Engineer: The target is a subtilisin inhibitor-like protein from Pseudonocardiaceae.

Target sequence: MPMFAATSLAACAAAALCTGPAVTPESSILLSLTDSRGETRSVQLMCDPTLGNHPQADSACSALEQVDGDFTRLPVKDQTCTMIHSPVRASAQGHWRGSPVEFTTEYPNRCLADAHSNSVFAF

Starting binder: NEIEEYKKKFSFPAFESREDYREFLNEFYKEYGPEEYEKYLEKYLKKNGLSEESEEYEEAFELVAYEKADEHLKKFRERKKAEQ

Analyst: All structures and outcomes here are computed predictions, not measurements.

Engineer: What does Y66F do in the binder's fourth helix?

Analyst: Predicted affinity rises, and this mutant becomes the baseline. Tyr66 lies against the target's Thr82 and Met83, while Phe66, without the hydroxyl, touches only Met83. Binder Glu62 gains a hydrogen bond to Thr82, and binder Tyr37 loses its bond to the Met83 backbone. A fully nonpolar ring may be a better neighbour for methionine.

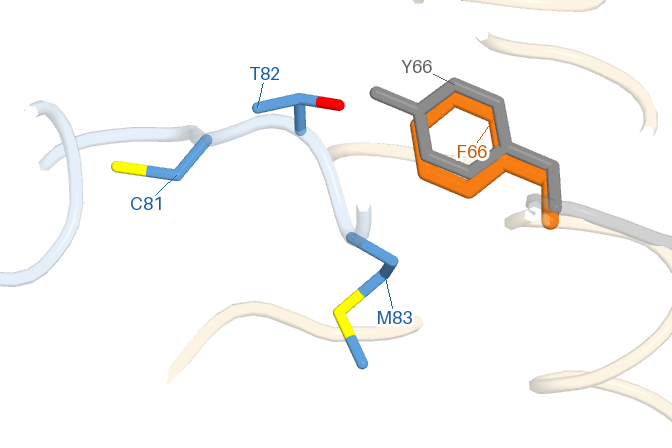
Y66F beside target Cys81, Thr82 and Met83, with the old side chain gray, the new one orange and target residues blue. Throughout, dashed lines are the polar contacts of just the one model drawn; the discussion ignores those that don't recur across predictions.

Engineer: And F12Y/A69L?

Analyst: That pair is predicted to bind far worse. In the baseline, the binder's loop residue Phe12 rests on target Val76, and its Ala69, in helix 4, meets target Met83. The mutant cannot be placed reliably. Leucine may crowd Met83, or the added hydroxyl may suit valine poorly, but the effects cannot be separated.

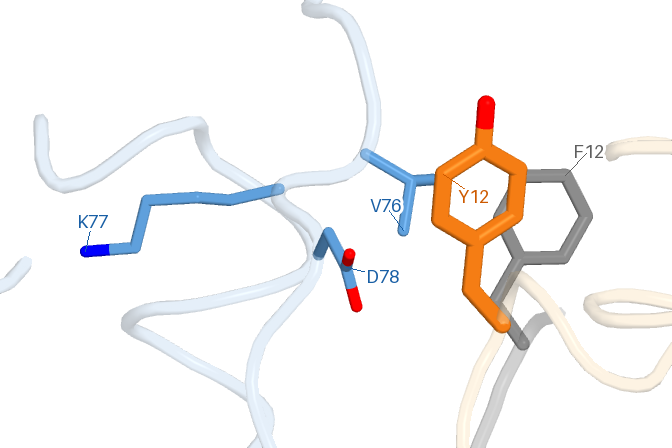
F12Y with target Val76, Lys77 and Asp78.

Engineer: How does F10R fare in helix 1?

Analyst: Predicted affinity falls sharply. Binder Phe10 is among the hydrophobic side chains surrounding target Met83, and with arginine there, no dependable complex emerges. The likely cost is trading an aromatic surface for a charge beside a nonpolar side chain.

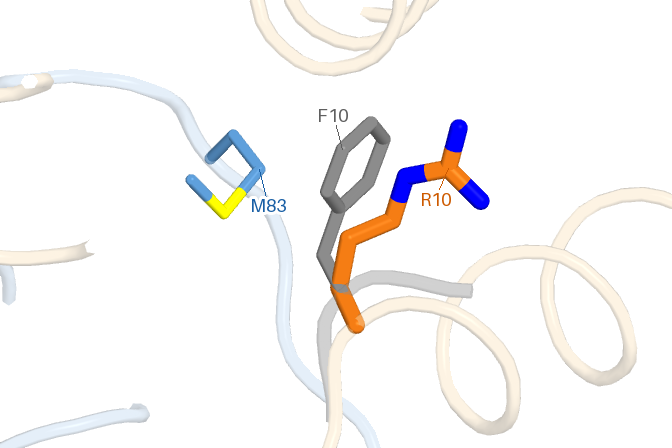
F10R overlaid on the baseline pose, next to target Met83.

Engineer: What about S11K, in the loop after that helix?

Analyst: By the model, it is less likely to bind. Binder Ser11 touches target Thr80, whereas lysine forms a salt bridge with target Asp78. Elsewhere, the binder's Lys7 loses contact with target Cys81, its Leu25 leaves target Met83, and its Glu62 stops hydrogen bonding to target Thr82. Those losses seem to outweigh the new charge pair.

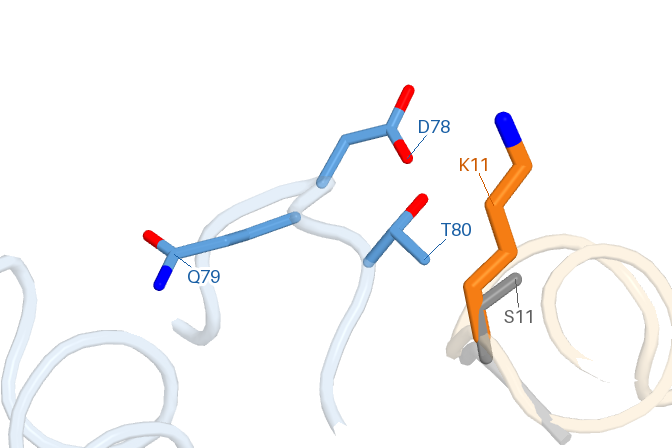
S11K alongside target Asp78, Gln79 and Thr80.

Engineer: What happens with K8Q/S11L?

Analyst: It is predicted to be severely damaging. Binder Lys8, in helix 1, only grazes target Thr80, which binder Ser11 also contacts. The mutant's position on the target is uncertain. Taken with S11K, this might mean position 11 prefers a small side chain, though K8Q could contribute.

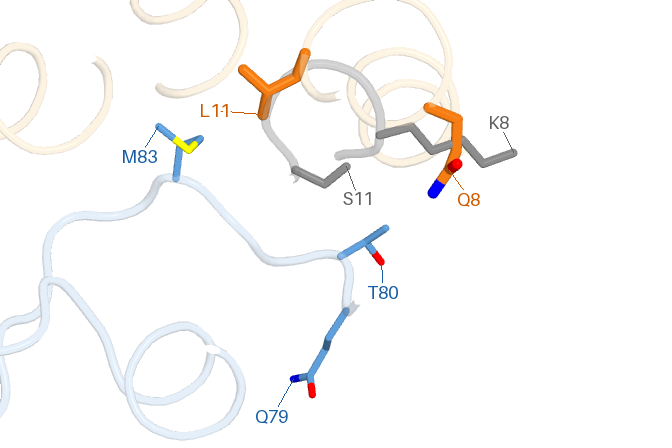
K8Q/S11L superimposed on the baseline pose, with target Gln79, Thr80 and Met83.

Engineer: And K7Q/F28M?

Analyst: The model makes this mutant much less likely to bind. In the baseline, Lys7 of binder helix 1 lies against target Cys81, and Phe28 of helix 2 against target Met83. Flexible methionine may cover Met83 less well than a ring does, but with both changes together and no trustworthy pose, the cause stays open.

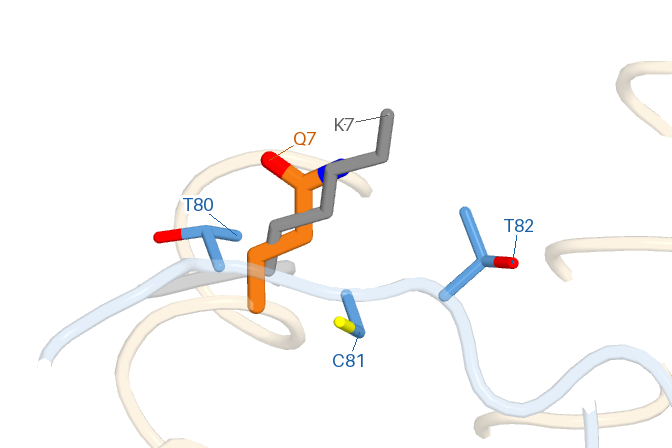
K7Q near target Thr80, Cys81 and Thr82.

Engineer: What comes of Y21S/Y29F, both in helix 2?

Analyst: Predicted affinity falls. Binder Tyr21 leans on target His116 and hydrogen bonds to it, while the short serine makes no lasting contact. Binder Phe29 keeps the tyrosine's packing with target Met83, His85, Pro108 and Leu112 but loses the hydrogen bond to the Met83 backbone, which binder Tyr37 now bonds to instead. Neither change can be blamed individually.

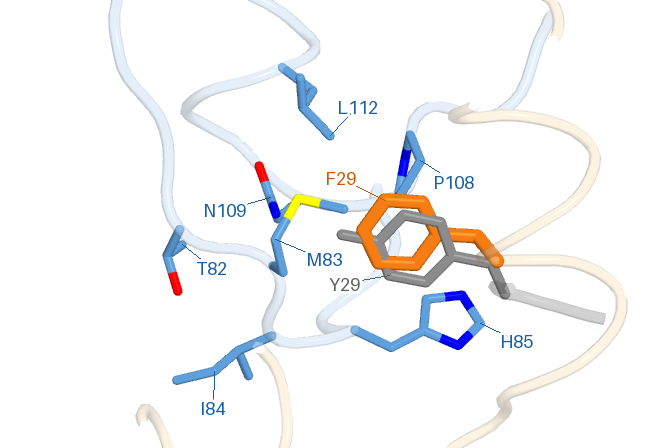
Y29F among target Met83, His85, Pro108, Leu112 and their neighbours.

Engineer: How about Y21R/F28I in the same helix?

Analyst: It is predicted to bind much worse. The binder gives up the rings that meet target His116 and Met83, and no convincing arrangement replaces the old one. Arginine and branched isoleucine may be poor substitutes for those flat surfaces, although their shares of the loss are unknown.

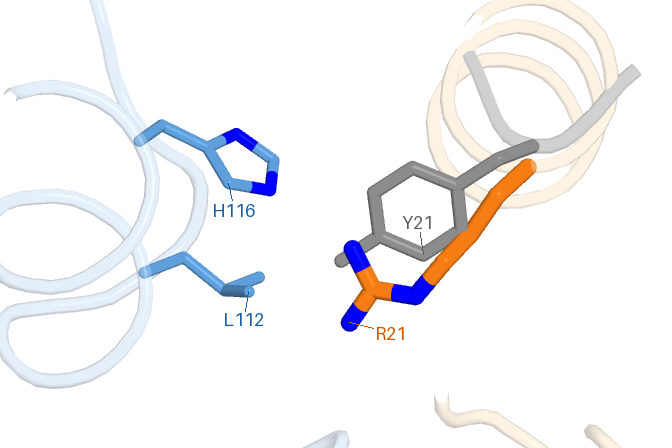
Y21R laid over the baseline pose, with target Leu112 and His116.

Engineer: What does L25W do, between those positions?

Analyst: Predicted affinity drops steeply. Binder Leu25 sits against target Met83, and the tryptophan mutant finds no clear place on the target. Both side chains are hydrophobic, so size or shape is the likelier problem: the indole may not fit the space around Met83.

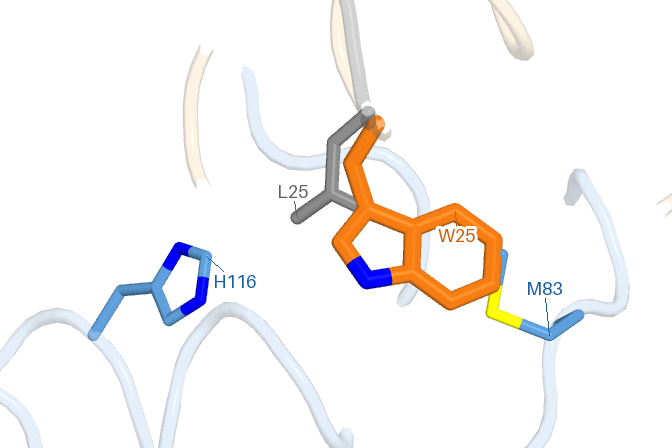
L25W mapped onto the baseline pose, near target Met83 and His116.

Engineer: And F61H/E62K in helix 4?

Analyst: The pair is predicted to be tolerated, with little difference, so the baseline still carries only Y66F. Binder His61 contacts target Ile84 as the phenylalanine does. Binder Lys62 rests against target Thr82, without the glutamate's hydrogen bond to it or its contact with Ile84. This patch appears permissive, accepting even a charge reversal in this pairing.

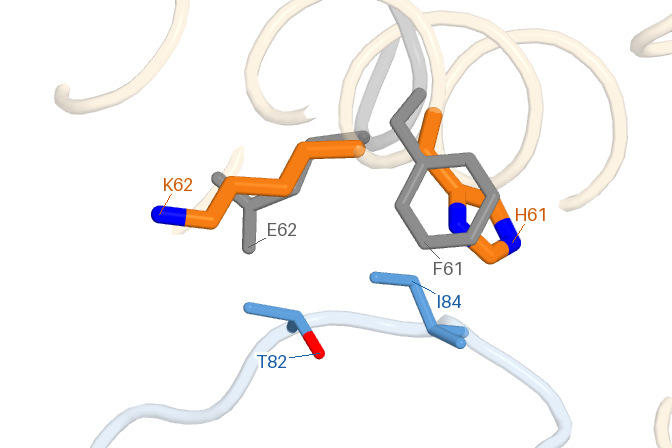
F61H/E62K facing target Thr82 and Ile84.

Engineer: What is the result of P13S/Y29F?

Analyst: It is predicted to be advantageous, and both changes enter the baseline. In the binder's loop, Pro13 simply touches target Asp78. Serine brings a backbone NH and a hydroxyl, which proline lacks, and hydrogen bonds to Asp78 through backbone and side chain. Binder Phe12 also gains packing and a backbone bond there.

Binder Phe29 keeps its ring contacts, loses the bond to the backbone of target Met83, and bonds through its own backbone to target His85. The new Asp78 network is a plausible source of the gain, but P13S is not isolated.

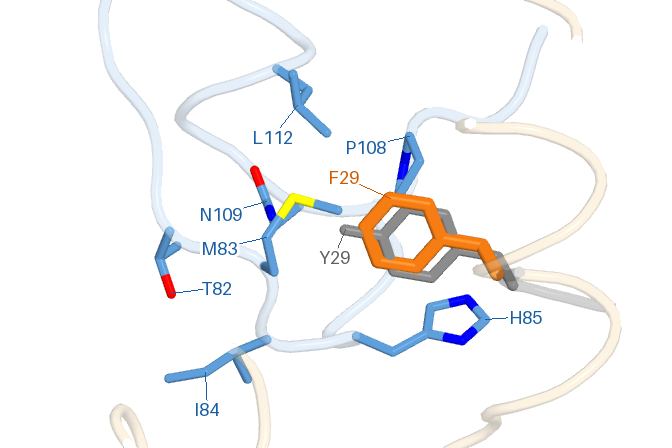
Y29F with nearby target residues including Met83, His85, Pro108 and Leu112.

Engineer: How does Y37Q fare in helix 3?

Analyst: Predicted affinity rises greatly, and the change is kept. In the baseline, binder Tyr37 hydrogen bonds to the backbone of target Met83 and touches target His85. Gln37 bonds to the backbones of both and lies against target Ile84 and His85, while binder Pro34 gains contact with target Pro87. Glutamine's amide can both donate and accept hydrogen bonds, which probably suits this stretch of loop backbone.

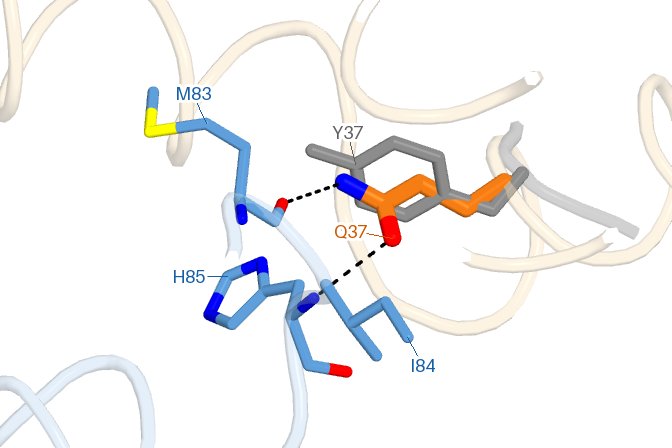
Y37Q beside target Met83, Ile84 and His85.

Engineer: What about Y21S/G33Q?

Analyst: Predicted affinity is about level, and the baseline stays. Binder Ser21 again loses target His116, and binder Gln33, in a loop, only brushes target His85, as glycine does. The binder's Arg18 gains a hydrogen bond to the backbone of target Leu74. Against that, its Phe29 loses the bond to His85, and its Gln37 loses the bond to target Met83 and contact with Ile84. The contacts do not readily explain why this costs so little.

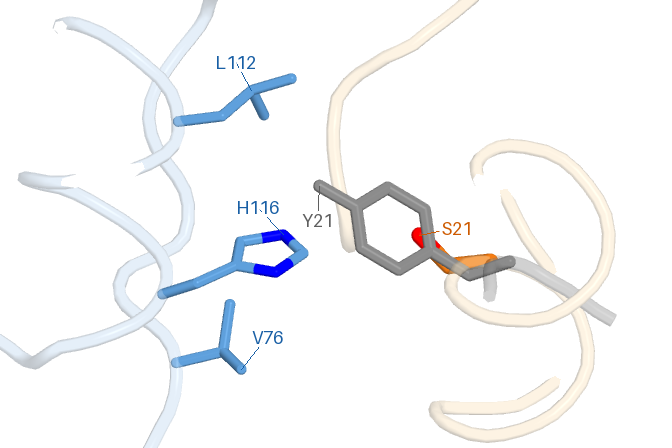
Y21S with target Val76, Leu112 and His116.

Engineer: And K7R in helix 1?

Analyst: It is predicted to be neutral and is not carried forward. Binder Lys7 contacts target Thr80 and Cys81, while arginine retains just Thr80. Another long, positively charged side chain seems to serve about equally well.

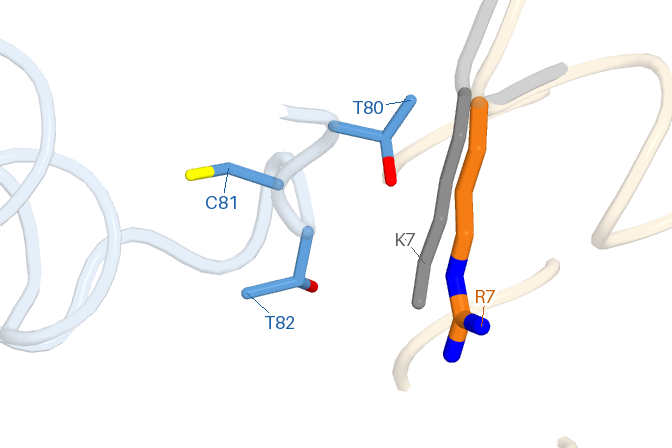
K7R next to target Thr80, Cys81 and Thr82.

Engineer: What does E62H do in helix 4?

Analyst: This mutant is predicted to bind worse. Binder His62 preserves the glutamate's hydrogen bond to target Thr82 and contact with Ile84, though not its packing against Thr82. Farther off, binder Pro34 loses target His85 and Pro87, and binder Gln37 loses its bond to the target's Met83 backbone. The cost may come from how helix 3 sits in this particular mutant.

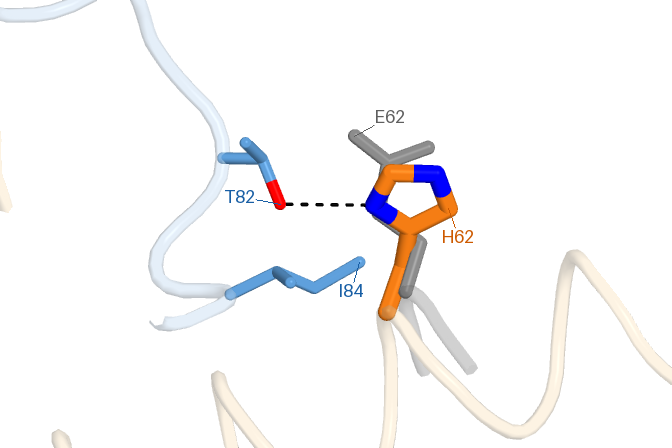
E62H beside target Thr82 and Ile84.

Engineer: How about F12L in the loop?

Analyst: By the model it is more likely to bind, so it becomes the baseline. Like the phenylalanine, binder Leu12 lies against target Val76 and Asp78 and hydrogen bonds to Asp78 through its backbone. Leucine may fit more comfortably, but the unchanged contacts do not explain the gain.

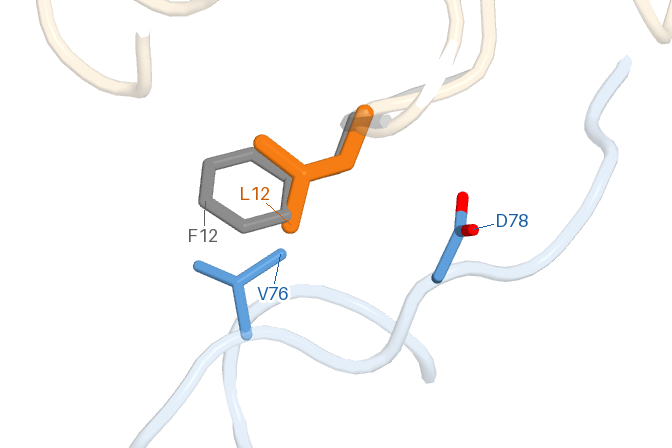
F12L against target Val76 and Asp78.

Engineer: What happens with F28Y/E62H?

Analyst: Predicted affinity hardly moves, and neither change is kept. Binder Tyr28 stays against target Met83 and adds a hydrogen bond to its backbone. Binder Glu62 only touches target Thr82 in this baseline, whereas His62 hydrogen bonds to it and meets target Ile84. The tyrosine might offset a cost of histidine, but the baseline has changed since E62H alone, so that is uncertain.

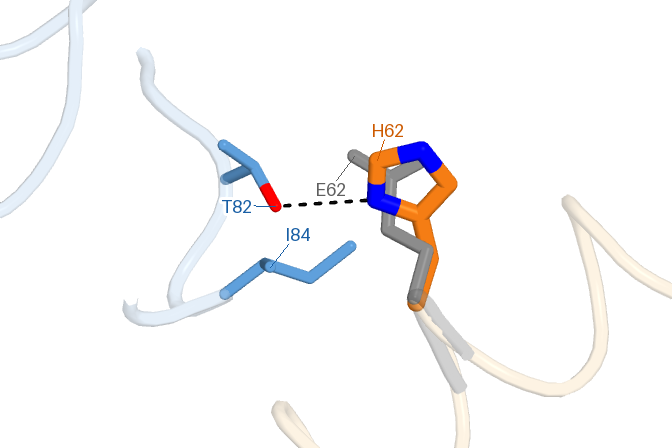
E62H with target Thr82 and Ile84.

Engineer: And F29I in helix 2?

Analyst: That is predicted to be highly damaging. Binder Phe29 spans target Met83, His85, Pro108 and Leu112, but isoleucine reaches only Pro108 and loses the backbone bond to His85. Although binder Tyr32 gains packing with His85, binder Pro34 loses target Pro87, and binder Gln37 loses its Met83 bond and contact with target Ile84. A broad ring seems necessary to bridge this surface.

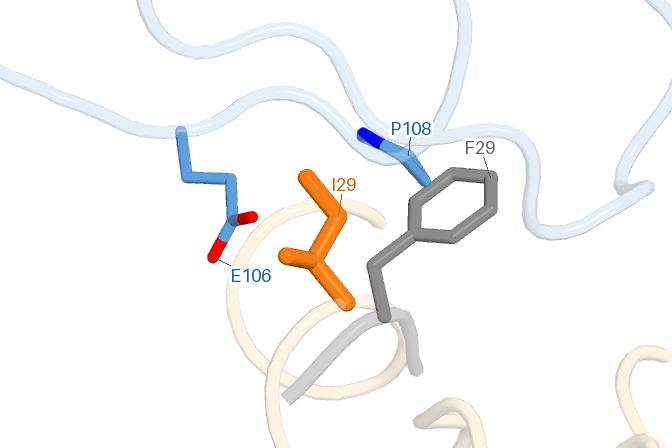
F29I near target Glu106 and Pro108, with the baseline binder overlaid on the mutant's pose.

Engineer: Which design ranks highest overall?

Analyst: The one carrying F12L/P13S/Y29F/Y37Q/Y66F. It is predicted to bind far better than the start, and its interface is modelled with confidence.

Final binder: NEIEEYKKKFSLSAFESREDYREFLNEFFKEYGPEEQEKYLEKYLKKNGLSEESEEYEEAFELVAFEKADEHLKKFRERKKAEQ

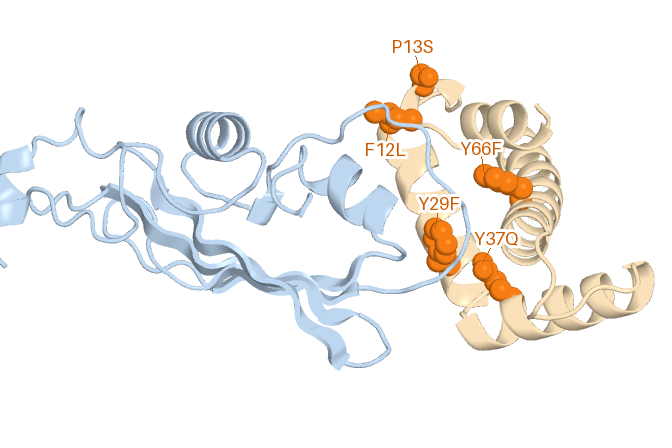
The whole final complex, with the target pale blue, the binder pale orange and side chains that differ from the start as orange spheres.

Engineer: So what does this target want from a binder?

Analyst: The predictions favor a close hydrophobic enclosure for target Met83, built from binder Phe10, Leu25, Phe28, Phe29, Ala65, Phe66 and Ala69. Binder position 29 does best with an aromatic ring, which also reaches target His85, Pro108 and Leu112.

Around that core, they favor hydrogen bonds to the target's loop. Glutamine at binder position 37 engages the Met83 and His85 backbones. Leucine at 12 covers target Val76, and its backbone joins serines at 11 and 13 in bonding to target Asp78.

They disfavor arginine at binder position 10, tryptophan's bulk at 25, isoleucine at 29 and probably large side chains at 11. Nonaromatic residues at 28 and leucine at 69 are suspect, though seen only in paired changes. Positions 7 and 61 allow some latitude, while results at 21 and 62 depend on the accompanying changes. A new contact appears worthwhile chiefly when the packing and hydrogen bonds around target Met83 largely survive it.